Substitutions in a nanobody against a bacterial ACT domain-containing protein

Target, a bacterial ACT domain-containing protein: MAYRVRKVNYCKMTVSSRAGQAEKVLRVIEEAGIDMYAFSGFPTKAGKSQVDFVSDDTAAIKRLAKKSSWRLSNTKKAFLVQGNDQIGAIHKIFKKLADEKINVTAADAVAASGGRYGMILWVKPKVYNRAARVLKAK

Starting nanobody, numbered sequentially along the chain: EVQLVESGGGLVQAGGSLRLSCAASGSTFRNNAVGWYRQAPGKQRVVVASIFLGGFLLYSNSVKGRFTISRDNAKNTVYLQMNSLKPEDTAVYYCWLILLSDTRYWGQGTQVTVSS

This is the structural model for those sequences.
Amino acid sequence: MAYRVRKVNYCKMTVSSRAGQAEKVLRVIEEAGIDMYAFSGFPTKAGKSQVDFVSDDTAAIKRLAKKSSWRLSNTKKAFLVQGNDQIGAIHKIFKKLADEKINVTAADAVAASGGRYGMILWVKPKVYNRAARVLKAK
Amino acid sequence: EVQLVESGGGLVQAGGSLRLSCAASGSTFRNNAVGWYRQAPGKQRVVVASIFLGGFLLYSNSVKGRFTISRDNAKNTVYLQMNSLKPEDTAVYYCWLILLSDTRYWGQGTQVTVSS
């Protein structure tokens, strides 16, 4: 098995969908020297986008959000999948979850600075612990 | 025997569009994991777009919003619609298939060249 699944934390917030808004947020994070597993954004509805901050150090992100007057969500949980065989690992993960009737609510490919690929995987909170056991997440 | 044949590549000006097709014989795309990866000269292969079990779609960040993967199970064909092409998208594009048994297949590839 050439992949691993980790429990990870994330926070999210809503930003304007105006051009460059998500990039401005990312620049503030980078200038503060905060490492993240992933930073992603996507449109949600009229004029609004959601950005997600996936990190081991959500406390640092929360401090920066307070300084920057950002309205950040409470800490939430996801899984980080890393390894050398992205498509094979994801295929096996979806098979395991489907066999246990656990729905994946979202997934997003991320840059793999410490490995060859990365993926963030979300499930509903009520099934998170069961998913963690099925995936042998650490 | 399972075979995957890509088509639809070519030379296109930056900002343009192409649609790649991948036809399968000897197996079906239905209920299997399918997708595309690309390899630029001197670079390692990178996964571009995927359809996983249950129809879940996954894109690399470099192509999100520009590329769309789709599957036509009746024609046993997977497509990659590539819009707003950039010179950085220049690569050989390969279709891949992973069966529920974990057996993997890939095609011979189709060249996409985006001129500036």
């Amino acid at each position: 098995m050439a992949y691993r699944v980790r429990k990870v934390n994330y926070c999210k917030m809503t930003v304007s969908s105006r051009a460059g808004q998500a990039e401005k947020v990312l620049r503030v994070i980078e200038e503060a020297g905060i490492d993240m597993y992933a930073f992603s954004g996507f449109p949600t509805k009229a004029g609004k986008s959601q950005v997600d901050f996936v990190s081991d150090d959500t406390a640092a992100i929360k401090r920066l959000a307070k300084k920057s007057s950002w309205r950040l969500s409470n800490t939430k949980k996801a899984f980080l999948v890393q390894g050398n065989d992205q498509i094979g690992a994801i295929h096996k993960i979806f098979k395991k979850l489907a066999d246990e009737k656990i729905n994946v609510t979202a997934a997003d490919a991320v840059a793999a600075s410490g490995g060859r690929y990365g993926m963030i995987l979300w499930v509903k909170p009520k099934v998170y612990n069961r998913a963690a056991r099925v995936l042998k997440a650490k | 025997e399972v075979q995957l044949v890509e088509s639809g590549g070519g030379l296109v000006q930056a900002g343009g569009s192409l649609r790649l097709s991948c036809a399968a014989s000897g197996s079906t795309f239905r209920n299997n994991a399918v997708g595309w990866y690309r390899q630029a000269p001197g670079k390692q292969r990178v996964v571009v777009a995927s359809i996983f079990l249950g129809g879940f779609l996954l894109y690399s960040n470099s192509v999100k919003g520009r590329f769309t993967i789709s599957r036509d199970n009746a024609k046993n064909t997977v497509y990659l619609q590539m819009n707003s092409l950039k010179p950085e998208d220049t690569a050989v594009y390969y279709c891949w298939l992973i069966l529920l048994s974990d057996t993997r297949y890939w095609g011979q590839g189709t060249q996409v060249t985006v001129s500036s």

All structures and outcomes here are computed predictions, and no binding was measured.

Trial 1. F52->Q in CDR2 scores about level with the starting design, which remains the incumbent. The phenyl ring lies against target I87, I90, H91 and F94, whereas glutamine reaches only I90 and F94. Other contacts shuffle, with binder L58 picking up target I90 and binder L99 losing its backbone hydrogen bond to target H91. An aromatic ring seems dispensable here.

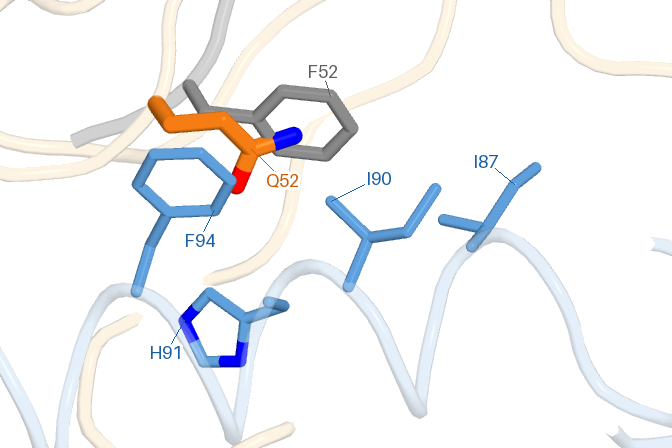
F52->Q beside target I87, I90, H91 and F94, with the old side chain gray, the new one orange and target residues blue. Throughout, dashed lines are the polar contacts of just the one model drawn; the text counts only contacts that most of the models share.

Trial 2. F56->Y + R104->Q is strongly disfavored by the calculation, and the variant cannot be placed reliably. In the incumbent, CDR2's F56 rests on target F94, V104, A106 and A107, while CDR3's R104 forms a salt bridge with target D85. A hydroxyl may suit that nonpolar patch poorly, and glutamine lacks the charge for the bridge. Either could be responsible.

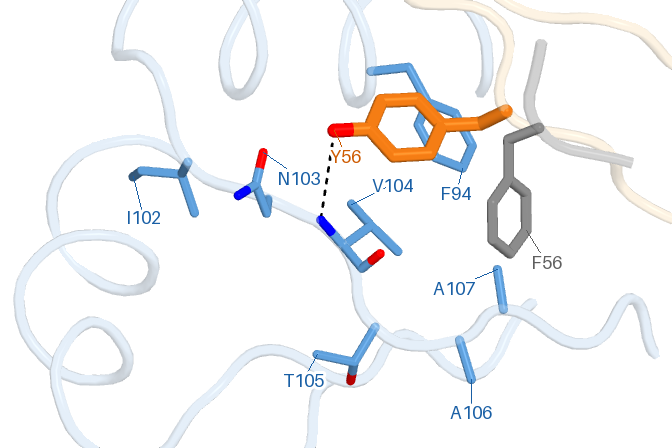
F56->Y with target residues including F94, V104, A106 and A107.

Trial 3. I98->A + L100->S in CDR3 scores below the incumbent, with no dependable binding geometry. Binder I98 normally covers target I87 and H91, and binder L100 leans on target K95 while hydrogen bonding to it through the backbone. Shrinking both side chains probably gives up useful nonpolar contact.

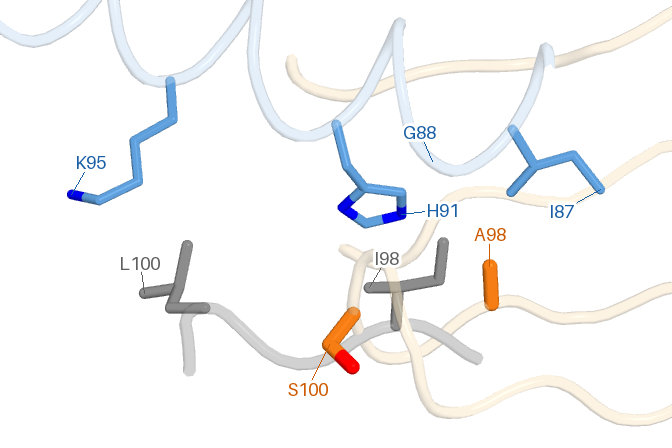
I98->A + L100->S near target I87, H91 and K95.

Trial 4. D102->H + R104->S is predicted to impair binding severely, and the docking becomes uncertain. Binder D102 touches target K92 and pairs with target K95, while binder R104 pairs with target D85. Serine is neutral and histidine mostly so, making the loss of both CDR3 salt bridges a likely cause.

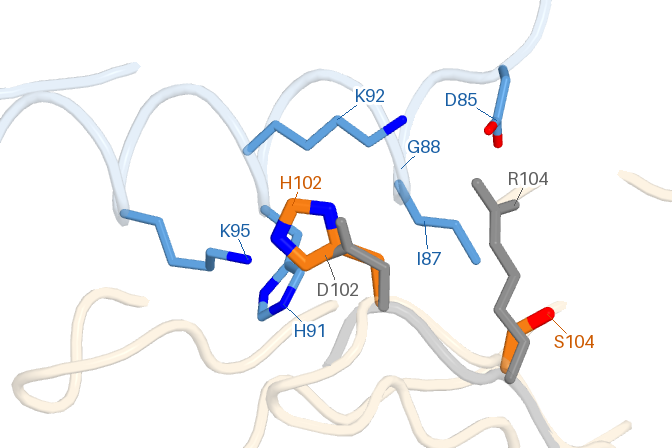
D102->H + R104->S laid onto the incumbent's pose, near target D85, K92 and K95.

Trial 5. The calculation disfavors F56->L + D102->E and finds no trustworthy pose. Both substitutions look conservative, but leucine lacks the flat face that binder F56 offers target F94 and its neighbors. Glutamate keeps the charge that pairs with target K95, though one carbon farther out. Their effects cannot be separated.

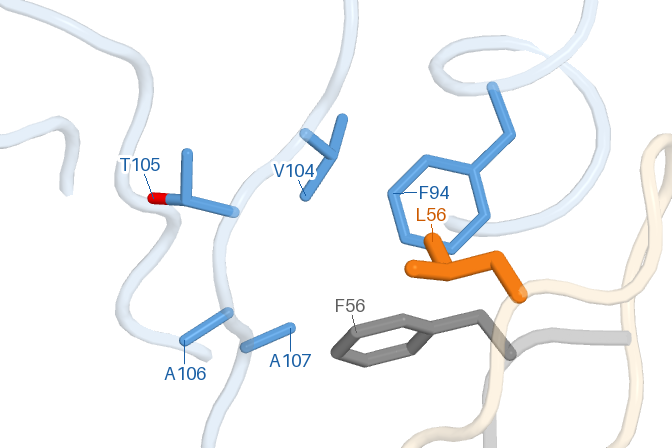
F56->L beside target F94, V104, A106 and A107.

Trial 6. S50->I in CDR2 scores below the incumbent and leaves the complex poorly defined. The serine only grazes target I87, so a larger hydrophobic residue might seem a natural way to add contact. One possibility is that there is too little room for a branched side chain.

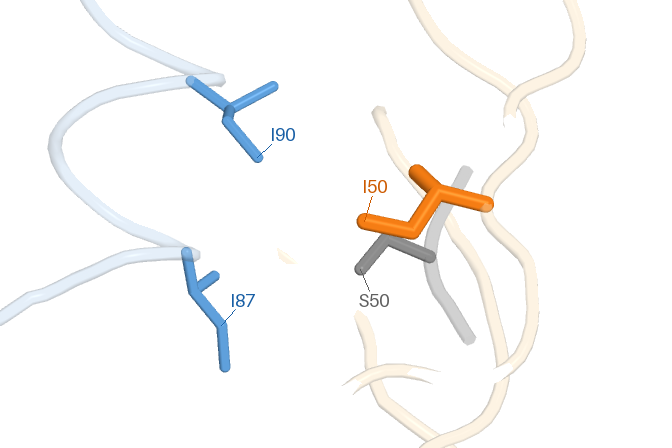
S50->I near target I87 and I90.

Trial 7. F56->I alone is predicted to impair binding, again without a reliable pose. Isoleucine is still hydrophobic, so the patch at target F94, V104, A106 and A107 appears to need a particular shape too. A broad, nonpolar ring would fit with all three variants at binder position 56 falling short.

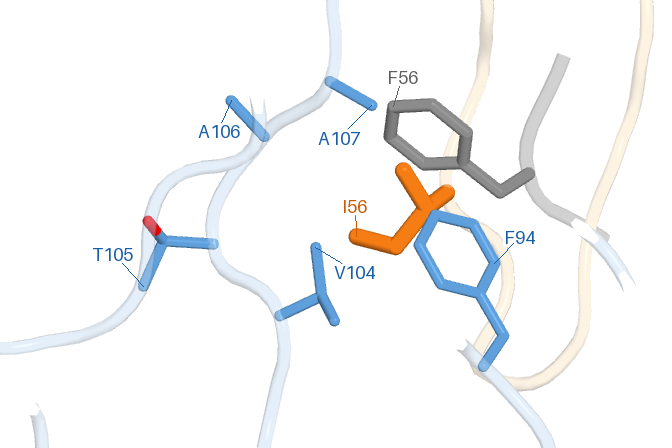
F56->I beside target F94, V104, A106 and A107.

Trial 8. A33->T in CDR1 is favored by the calculation and becomes the incumbent. Alanine simply touches target H91. Threonine keeps that contact and adds a hydrogen bond, and binder D102 now hydrogen bonds to the same histidine. Giving the imidazole polar partners for little extra bulk plausibly explains the gain.

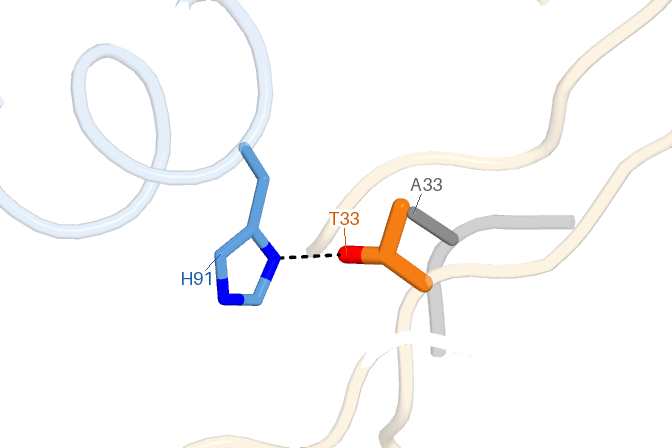
A33->T next to target H91.

Trial 9. F52->W + L100->Y scores above the T33 design and replaces it. In that design, binder F52 contacts target I90, H91 and F94, and tryptophan extends this to I87. Tyrosine keeps the backbone hydrogen bond to target K95, lies against K95 and D99, and hydrogen bonds to D99. The gain comes despite framework K64 losing its salt bridge with target D108. Both new rings add contact, so neither earns sole credit.

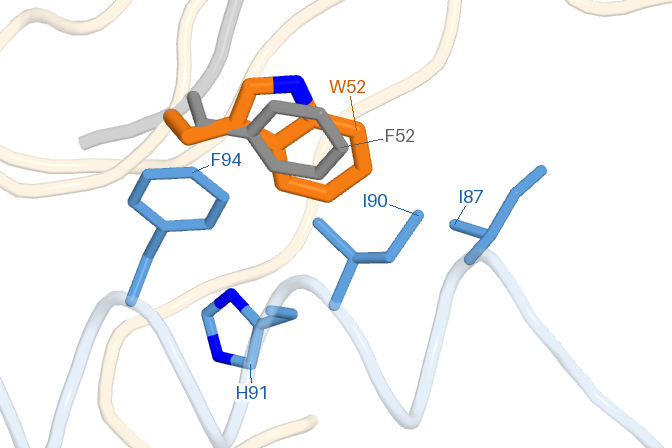
F52->W among target I87, I90, H91 and F94.

Trial 10. F29->I + W52->Q is predicted to improve binding further, and both substitutions carry forward. Glutamine gives up tryptophan's contacts with target I87 and H91 but keeps I90 and F94. In the framework, K64 regains target D108 and V47 reaches target Q86, perhaps because the slimmer residue lets the nanobody settle differently. CDR1 position 29 has no persistent target contact before or after, so any contribution from it is probably indirect.

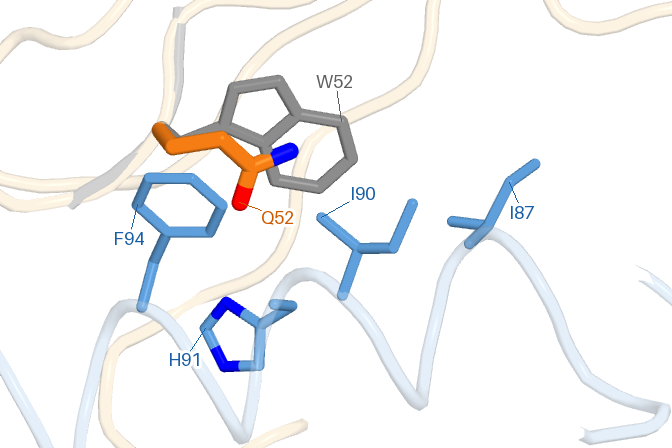
W52->Q among target I87, I90, H91 and F94.

Trial 11. L58->F + R104->Y scores far below the incumbent, with no credible placement. CDR2's L58 now sits against target I90 and F94, where a rigid ring may crowd the fit. Tyrosine at binder position 104 cannot keep the salt bridge to target D85, echoing trials 2 and 4, although each includes a second substitution.

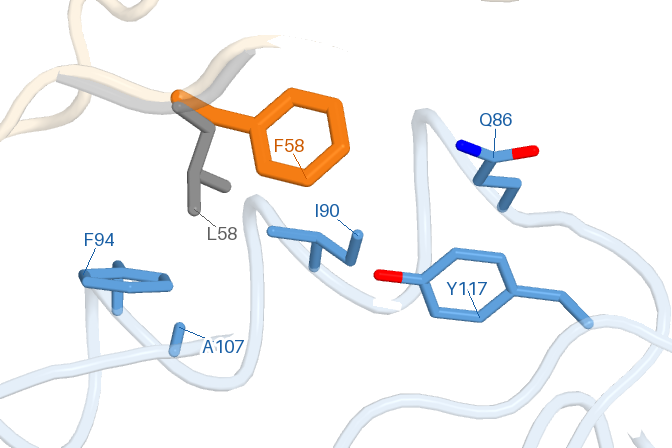
L58->F laid onto the incumbent's pose, near target I90, F94 and A107.

Trial 12. I98->L + Y100->H is heavily disfavored by the calculation, and the nanobody shifts on the target. Leucine retains target H91 but loses I87. Histidine still touches target K95, but the backbone hydrogen bond and both interactions with target D99 disappear. Altered branching and a shorter ring may together loosen CDR3, and new contacts from binder Y37 and L58 do not compensate.

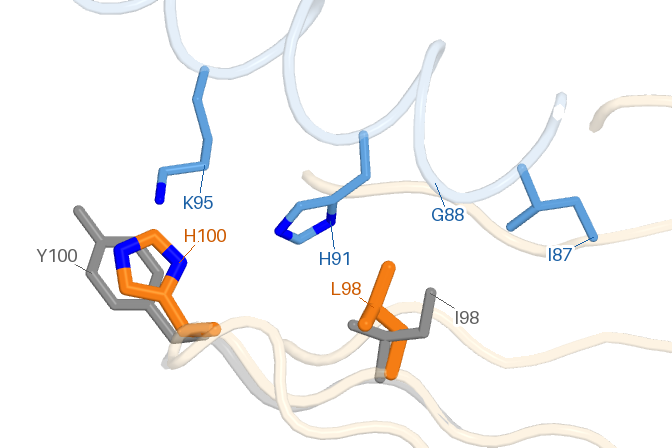
I98->L + Y100->H near target I87, H91 and K95, with the old binder laid onto the new pose.

Trial 13. For T33->H + L99->G, the prediction is sharply impaired binding and an uncertain pose. Both binder positions hydrogen bond to target H91 in the incumbent, T33 from CDR1 and L99 through the CDR3 backbone. Histidine may be too bulky for threonine's place, and glycine may make the loop too flexible to hold its bond.

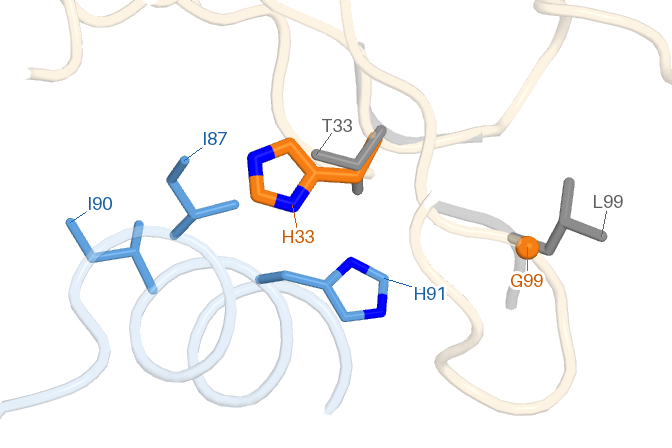
T33->H + L99->G laid onto the incumbent's pose, near target I87, I90 and H91.

Trial 14. L53->V + D102->Y lands far below the incumbent in score and yields no convincing complex. Valine shortens the CDR2 side chain that touches target K95. Tyrosine replaces a compact aspartate that engages target H91, K92 and K95 at once. Weaker support for K95 from both loops is a plausible explanation.

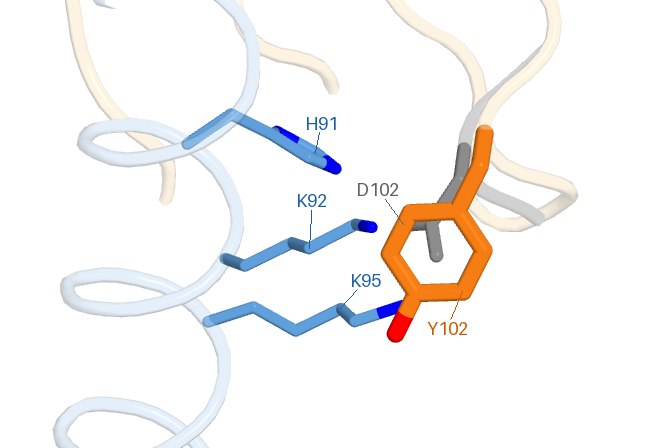
D102->Y laid onto the incumbent's pose, near target H91, K92 and K95.

Trial 15. Y100->R + R104->K scores about the same as the incumbent, which stays. Arginine keeps the backbone hydrogen bond to target K95 and exchanges tyrosine's packing and side-chain hydrogen bond for a salt bridge with target D99. Lysine preserves the bridge to target D85. This is the only substitution at binder position 104 that keeps the positive charge, and the only one in a variant that holds its score.

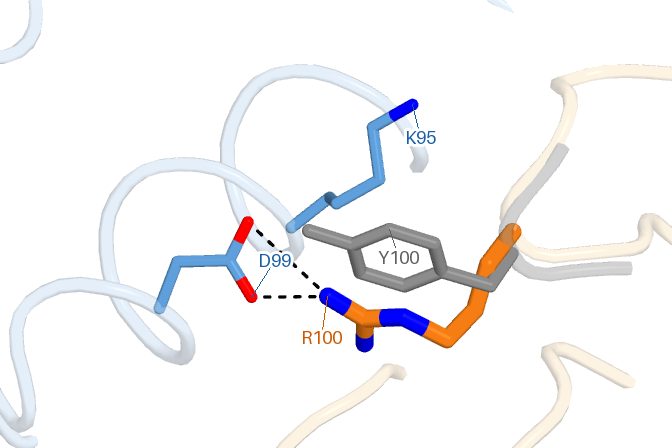
Y100->R beside target K95 and D99.

Trial 16. The calculation strongly disfavors Q52->I. Isoleucine touches target I90 and F94 just as glutamine does. Binder Y100 stops packing against target D99, while binder Y37, L53 and L58 gain contacts, which hardly explains so large a drop. Since phenylalanine, tryptophan and glutamine all work here, branching right next to the backbone may be the problem.

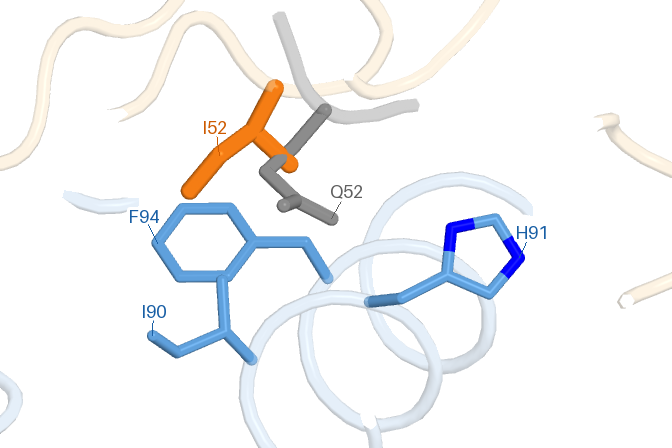
Q52->I beside target I90, H91 and F94.

The best design comes from trial 10 and carries F29->I + A33->T + F52->Q + L100->Y relative to the start. It scores far above the starting nanobody, and its predicted interface is moderately confident.

Final sequence: EVQLVESGGGLVQAGGSLRLSCAASGSTIRNNTVGWYRQAPGKQRVVVASIQLGGFLLYSNSVKGRFTISRDNAKNTVYLQMNSLKPEDTAVYYCWLILYSDTRYWGQGTQVTVSS

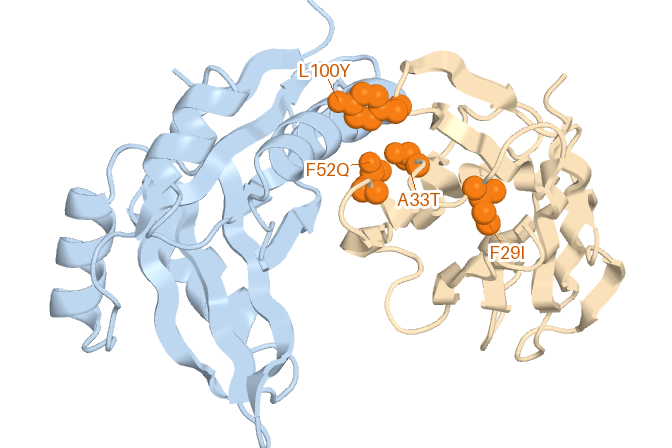
The whole final complex, with the target pale blue, the binder pale orange and side chains that differ from the start as orange spheres.

For this target, the predictions favor nonpolar cover for helical I87, I90 and F94, supplied by binder V47, L58, W96 and I98, with phenylalanine at binder 56 spanning target F94 and the adjacent strand. At binder 52, they accept glutamine or an aromatic ring. Target H91 suits compact hydrogen-bonding partners, namely binder T33 and D102, along with the backbone of binder L99.

The preferred charge pattern is aspartate at binder 102 for target K95, arginine or lysine at binder 104 for target D85, and a long tyrosine or arginine at binder 100 to reach target D99. The clearest thing to avoid is isoleucine at binder 50, 52 or 56, each disfavored on its own. Removing CDR3's charges, shrinking its contact residues or adding rings at binder 33 or 58 also looks unfavorable, though that evidence comes only from paired substitutions.